Client: The target is a DNA repair protein from Allopontixanthobacter, possibly a single domain of it: MPLADPRFLTFVRSHFENAREERLHVTYLDSAGHYLADETLATGLTHCAATRARTLFAKAMAADAKGFILAHNHPSGICRPSEDDIRSTDRVRHLAAALDIPLIDHLIVTTAHIYSMQSGRLL

The starting nanobody is: QVQLVESGGGLVQAGGSLRLSCAASGFGDFSLTEAWYRQAPGKEREWVAAISGILGTIKYADSVKGRFTISRDNAKNTVYLQMNSLKPEDTAVYYCYVRTRSEYWGQGTQVTVSA

In silico complex, binder last:
Amino acid sequence: MPLADPRFLTFVRSHFENAREERLHVTYLDSAGHYLADETLATGLTHCAATRARTLFAKAMAADAKGFILAHNHPSGICRPSEDDIRSTDRVRHLAAALDIPLIDHLIVTTAHIYSMQSGRLL
Amino acid sequence: QVQLVESGGGLVQAGGSLRLSCAASGFGDFSLTEAWYRQAPGKEREWVAAISGILGTIKYADSVKGRFTISRDNAKNTVYLQMNSLKPEDTAVYYCYVRTRSEYWGQGTQVTVSA
């Protein structure tokens, strides 16, 4: 329900227009769920997960974030999480919980659809 | 060209009601937060109410909880502030605020609450 707001979904999609490779994007929120900041964390498949996690949480702390939403695209058009997406999301969720800055959702974006990993359904 | 146009301010007696409107146009980016602020003479601008474009959550300043209601009409791209049970201390210029990656402010509309 909350993440189905068309304004937010359009904002999410705008980061992946014309993208030919995977990009990872984060939106940081305050305790009431209001926007604080957003970043593109990574592009392409070769950047290491540890570097992405370090940058993710460093920026979360700098913004005084109380939660965050991840998004990445699948240029293939397959709007479902891969096994790697599931494992990496679980790792980030555990780190986030340990730092008390929860991962609210991870969205998978294709041209046609957006999939919510938290709800397990298309938005 | 981004434009925010407030309307609905005026003079009202204590206990009365007003509804403020903020019509938004010209956005190249998407609204992430929509809010109302107010500024009384000689005071700093203070936040009143907000709607998150991300989670849809609404928050209010303690001084207005239970009396003011923020809402949005997506078809009209307009944000409202329904102000009930008005008090003289609510007298201020009320500003519409929209956050994208940039911040946008309206010109303000005067609300005056007489005893």

What is the site like?

Consultant: It combines a helix carrying target Arg7, Phe8, Phe11 and His15 with strand and loop residues from Leu29 to Asp38. The binder's CDR1 lies against the helix, CDR2 covers target Phe8, Leu29 and the loop around Gly33, and CDR3 reaches target His15, Tyr35 and Asp38. Numbering is sequential along each chain, not an antibody scheme. All structures and outcomes here are computed, not measured, and real binding may differ.

Client: What does the first step, I51R/I54Y in the binder's CDR2, do?

Consultant: It ranks worse. Binder Ile51 only grazes target His34, while Ile54 rests on target Phe8, Leu29 and Tyr35. The variant has no reliable pose, and neither mutation can be blamed alone.

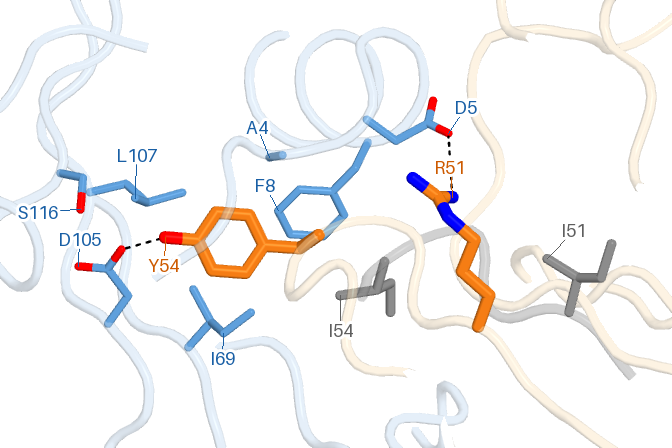
I51R/I54Y near target Asp5, Phe8 and Ile69, with old side chains gray, new ones orange and target residues blue. In every panel, a dashed line is a polar contact in that particular model; the text follows the consensus of the predictions, so the two can differ.

Client: And I54F by itself?

Consultant: Predicted affinity is lower, again without a trustworthy pose. Phenylalanine is still hydrophobic, so its ring may simply be too bulky for the patch at target Phe8 and Leu29.

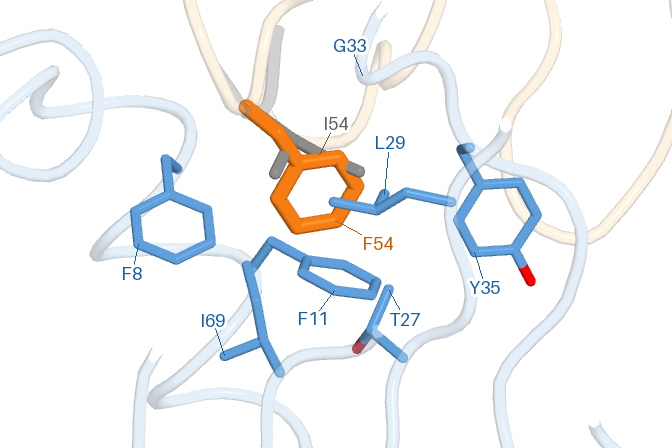
I54F with target Phe8, Leu29 and Tyr35.

Client: What about L55I, next door?

Consultant: The ranking is essentially unchanged, so the starting sequence remains the working design. The side chain keeps touching target Gly33 and trades target Leu29 for Leu3, plausibly an even hydrophobic exchange.

Client: And S52E, also in CDR2?

Consultant: It is a poorer predicted binder. Binder Ser52 hydrogen-bonds to the backbone of target Gly33 and leans on His34. The variant cannot be placed with confidence, but a longer, charged side chain probably suits that close approach badly.

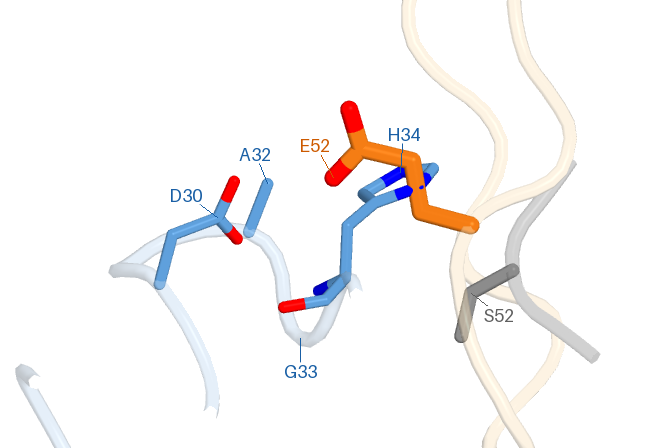
S52E laid onto the earlier design's pose, with target Asp30, Gly33 and His34.

Client: Is L55I a different kind of change, then?

Consultant: Yes. That mutation, which ranks level with the starting design, moves a branch point while preserving size and hydrophobicity. Binder Leu55 stays.

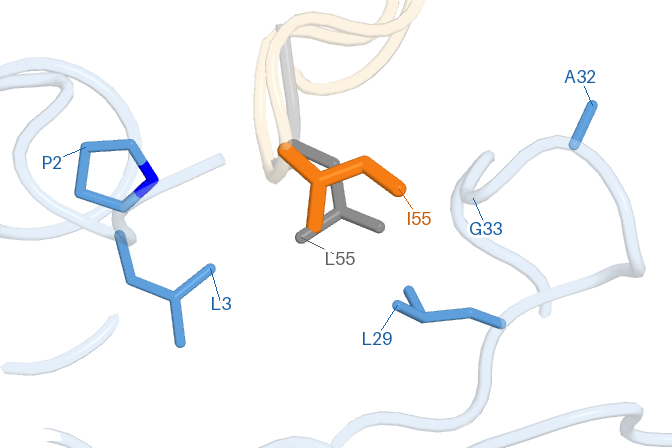
L55I with target Leu3, Leu29 and Gly33.

Client: How does A50S/I54V in CDR2 fare?

Consultant: It ranks better and becomes the working design. Binder Ala50 hardly reaches target His34, whereas the Ser50 hydroxyl hydrogen-bonds to it. The smaller Val54 keeps target Phe8 and Leu29 but gives up Tyr35, and binder Thr57 settles against target Ala32. Either mutation, or both, could be responsible.

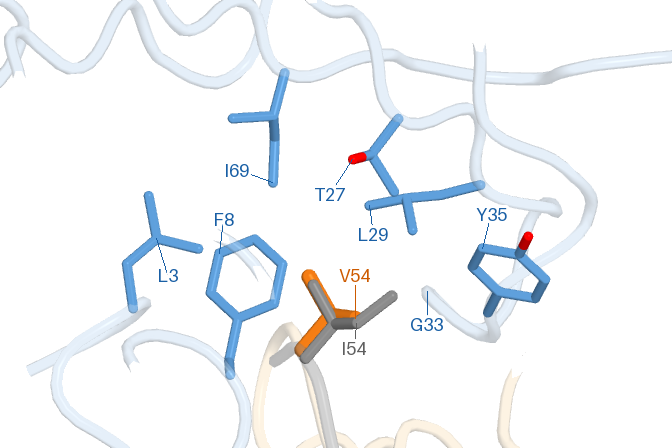
I54V with target Phe8, Leu29 and Tyr35.

Client: What happens with S52P?

Consultant: Predicted affinity is much lower, and no dependable pose emerges. Proline has neither a hydroxyl nor a backbone NH to offer target Gly33, and it may also distort CDR2.

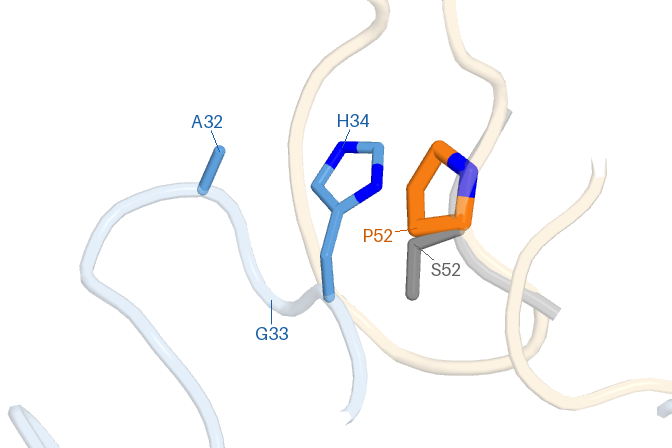
S52P with target Ala32, Gly33 and His34.

Client: And S31Y, in CDR1?

Consultant: It ranks about the same and is not kept. Binder Ser31 hydrogen-bonds to target Arg7, while tyrosine lies against it instead. Binder Lys59 gains a salt bridge to target Asp30 and contact with His34, but binder Thr33 and Thr57 lose packing, so the changes may cancel.

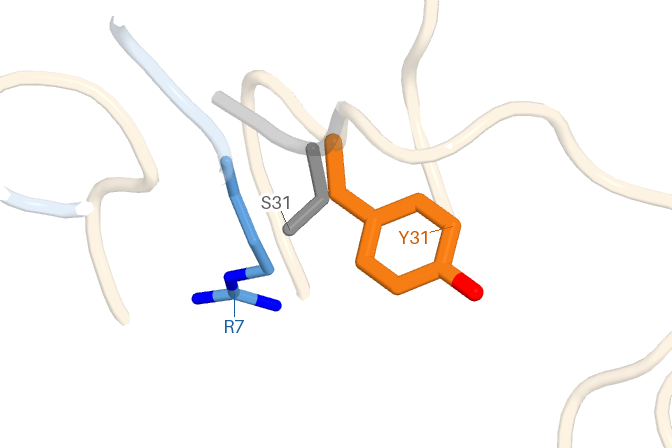
S31Y with target Arg7.

Client: What does V54L do in CDR2?

Consultant: It is computed to be unfavorable. Leucine reaches target Phe11 and Tyr35 as well as Phe8 and Leu29, yet binder Ser52 loses target His34, and binder Thr57 loses its hydrogen bond and packing with target Ala32. Extra bulk here may displace the rest of the loop.

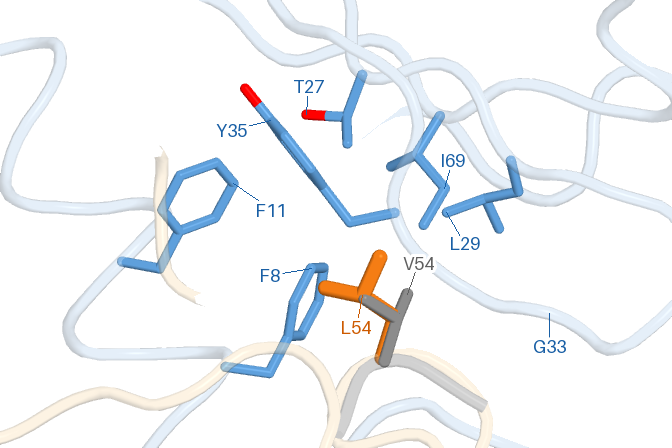
V54L with target Phe8, Phe11, Leu29 and Tyr35.

Client: How about its neighbor, G53V?

Consultant: Predicted affinity is higher, and the mutation is carried forward. Glycine only brushes target Asp5 and Phe8, while valine sits against Asp5 and Arg7, perhaps filling empty space. Binder Thr33 and Val54 gain hydrogen bonds to the backbones of target Tyr35 and Leu3, respectively. Binder Ser52 shifts its packing from target His34 to Gly33, and binder Thr57 lets go of target Ala32.

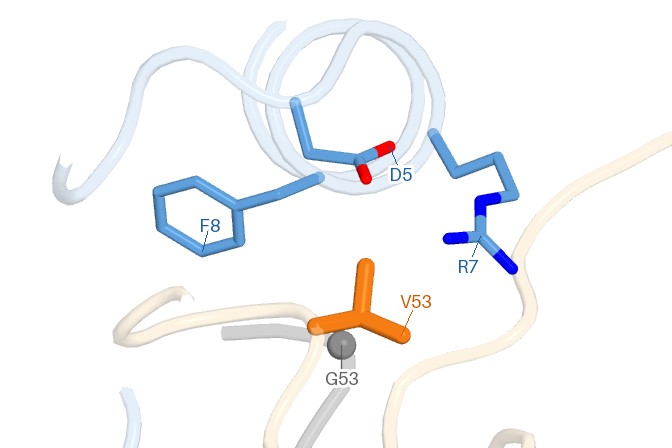
G53V with target Asp5, Arg7 and Phe8.

Client: What about S31I in CDR1?

Consultant: It is a better predicted binder and becomes the working design. In this background, serine and isoleucine both just skim target Arg7. Binder Val53 moves from target Asp5 to Phe8, binder Val54 loses its bond to target Leu3, and binder Arg101 leaves target Phe11. These contacts do not explain the gain.

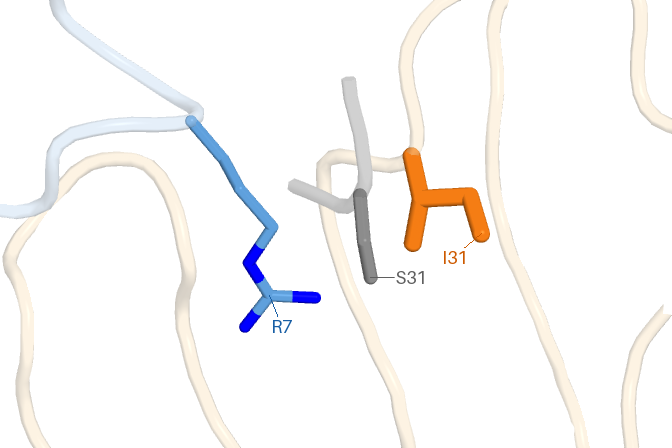
S31I with target Arg7.

Client: And L32V, beside it?

Consultant: It ranks far worse. Both side chains touch target Phe11 and Tyr35. Binder Val53 regains target Asp5, while binder Lys59 loses a hydrogen bond to the backbone of target Ser31. The shorter valine may fit the aromatic rings less snugly, though the contacts hardly account for so large a drop.

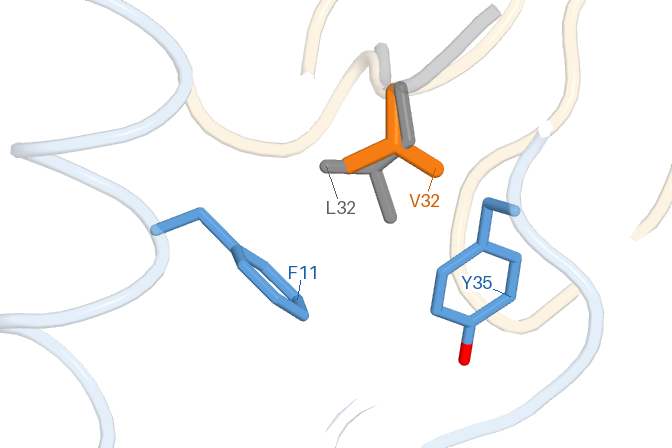
L32V with target Phe11 and Tyr35.

Client: What comes of S50Q in CDR2?

Consultant: Predicted affinity is lower. Binder Ser50 hydrogen-bonds to and nestles against target His34, whereas glutamine scarcely meets His34 or Ala32. Binder Thr33 also loses its bond to target Tyr35, and binder Ser52 its packing with target Gly33. Glutamine is polar too, but seems too long.

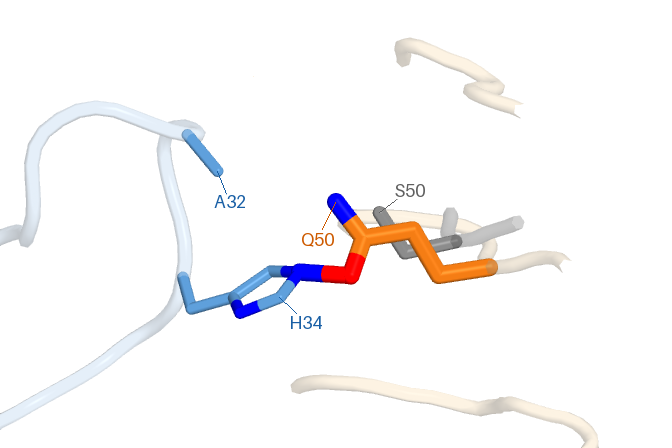
S50Q with target Ala32 and His34.

Client: And S52Q/V53N in the same loop?

Consultant: The pair is computed to be strongly unfavorable, with no credible pose. It replaces both the serine bonded to target Gly33 and the valine against target Arg7 and Phe8, so their effects cannot be separated.

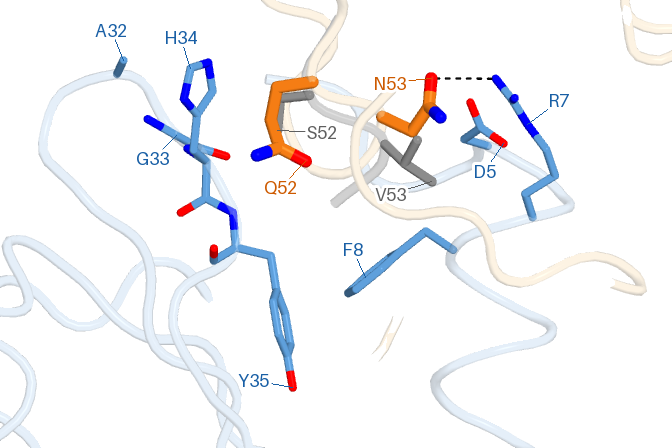
S52Q/V53N with target Arg7, Phe8 and Gly33.

Client: How does I51Y, also in CDR2, fare?

Consultant: It ranks better and joins the working design. Binder Ile51 makes only glancing contact with target Arg7, while Tyr51 hydrogen-bonds to target Asp5, which binder Val53 now touches too. Tyrosine's reach probably brings a donor to this acidic residue.

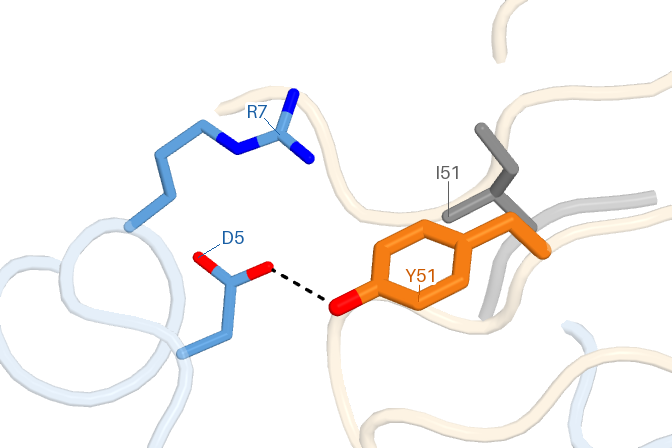
I51Y with target Asp5 and Arg7.

Client: What about L32F in CDR1?

Consultant: It is a much poorer predicted binder. The ring still meets target Phe11 and Tyr35, but binder Thr33 loses its bond to target Tyr35, and binder Ser50 and Ser52 lose packing with target His34 and Gly33. Since valine also fares badly, leucine's particular size and shape appear to matter.

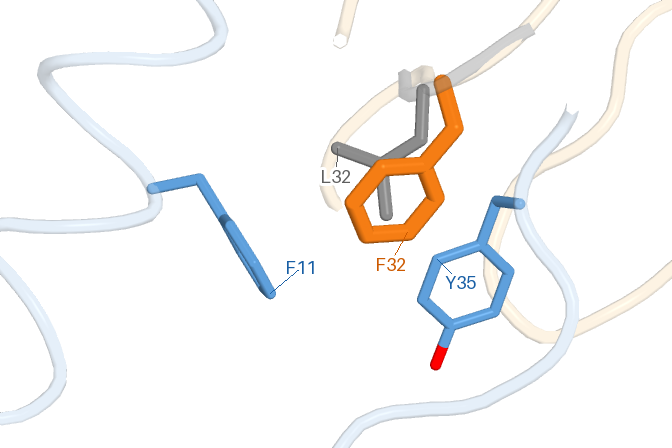
L32F with target Phe11 and Tyr35.

Client: And R101F, in CDR3?

Consultant: Predicted affinity is far lower. Binder Arg101 hydrogen-bonds to target His15, forms a salt bridge with Asp38 and lies along Tyr35. Phenylalanine keeps target Tyr35 and adds Phe11, which apparently cannot make up for the lost polar interactions.

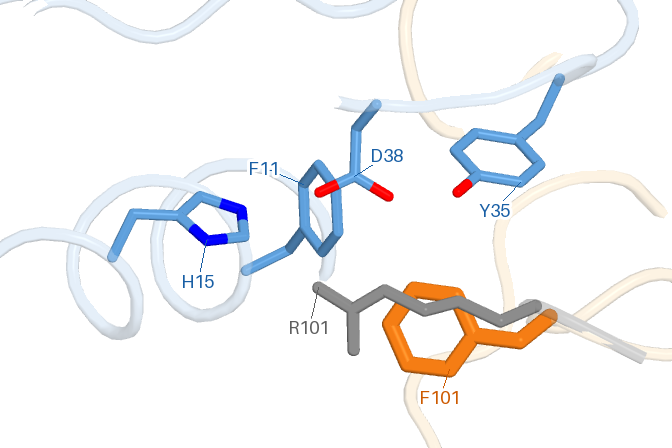
R101F with target Phe11, His15, Tyr35 and Asp38.

Client: What does E34D/V53F do, across CDR1 and CDR2?

Consultant: It ranks much worse. Binder Glu34 forms a salt bridge with target Arg7, while the shorter aspartate has no stable contact. Binder Phe53 keeps target Arg7 but loses Asp5 and Phe8. Binder Thr33 and Lys59 lose hydrogen bonds to the target backbone, and binder Ser52 loses packing. Lost reach, added bulk or both could be the cause.

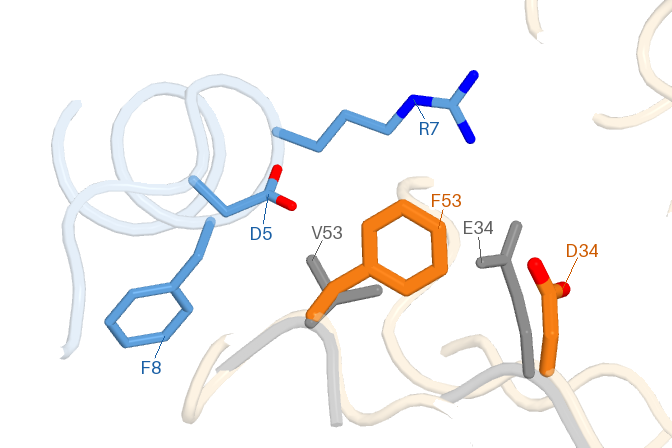
E34D/V53F with target Asp5, Arg7 and Phe8.

Client: Which design is best overall?

Consultant: The one carrying S31I/A50S/I51Y/G53V/I54V, which ranks far better than the start and has a confidently predicted interface: QVQLVESGGGLVQAGGSLRLSCAASGFGDFILTEAWYRQAPGKEREWVASYSVVLGTIKYADSVKGRFTISRDNAKNTVYLQMNSLKPEDTAVYYCYVRTRSEYWGQGTQVTVSA

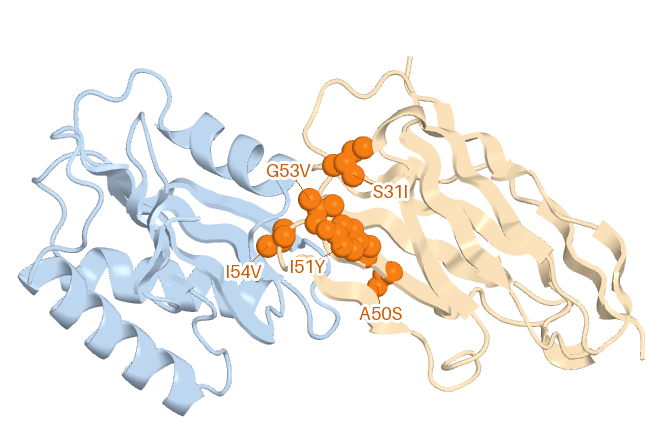
The final complex, with the target pale blue, the binder pale orange and side chains that differ from the start as orange spheres.

Client: So what does this target want from a binder?

Consultant: The predictions favor aliphatic side chains of closely matched size on the hydrophobic surface: binder Leu32 on target Phe11 and Tyr35, Val53 on target Asp5, Arg7 and Phe8, and Val54 on target Phe8 and Leu29. Binder position 55 accepts leucine or isoleucine, and Ile31 is preferred for unclear reasons.

Around these, they favor small polar residues facing the target loop, with binder Ser50 bonding to target His34 and binder Ser52 to the target Gly33 backbone. Longer side chains reach the charges: binder Tyr51 to target Asp5, binder Arg101 to target Asp38 and nearby His15, and binder Glu34, never changed alone, to target Arg7.

They argue against leucine or aromatic rings at binder position 54, valine or phenylalanine at 32, longer side chains at 50 or 52, proline at 52, and trading Arg101's polar contacts for a hydrophobic ring.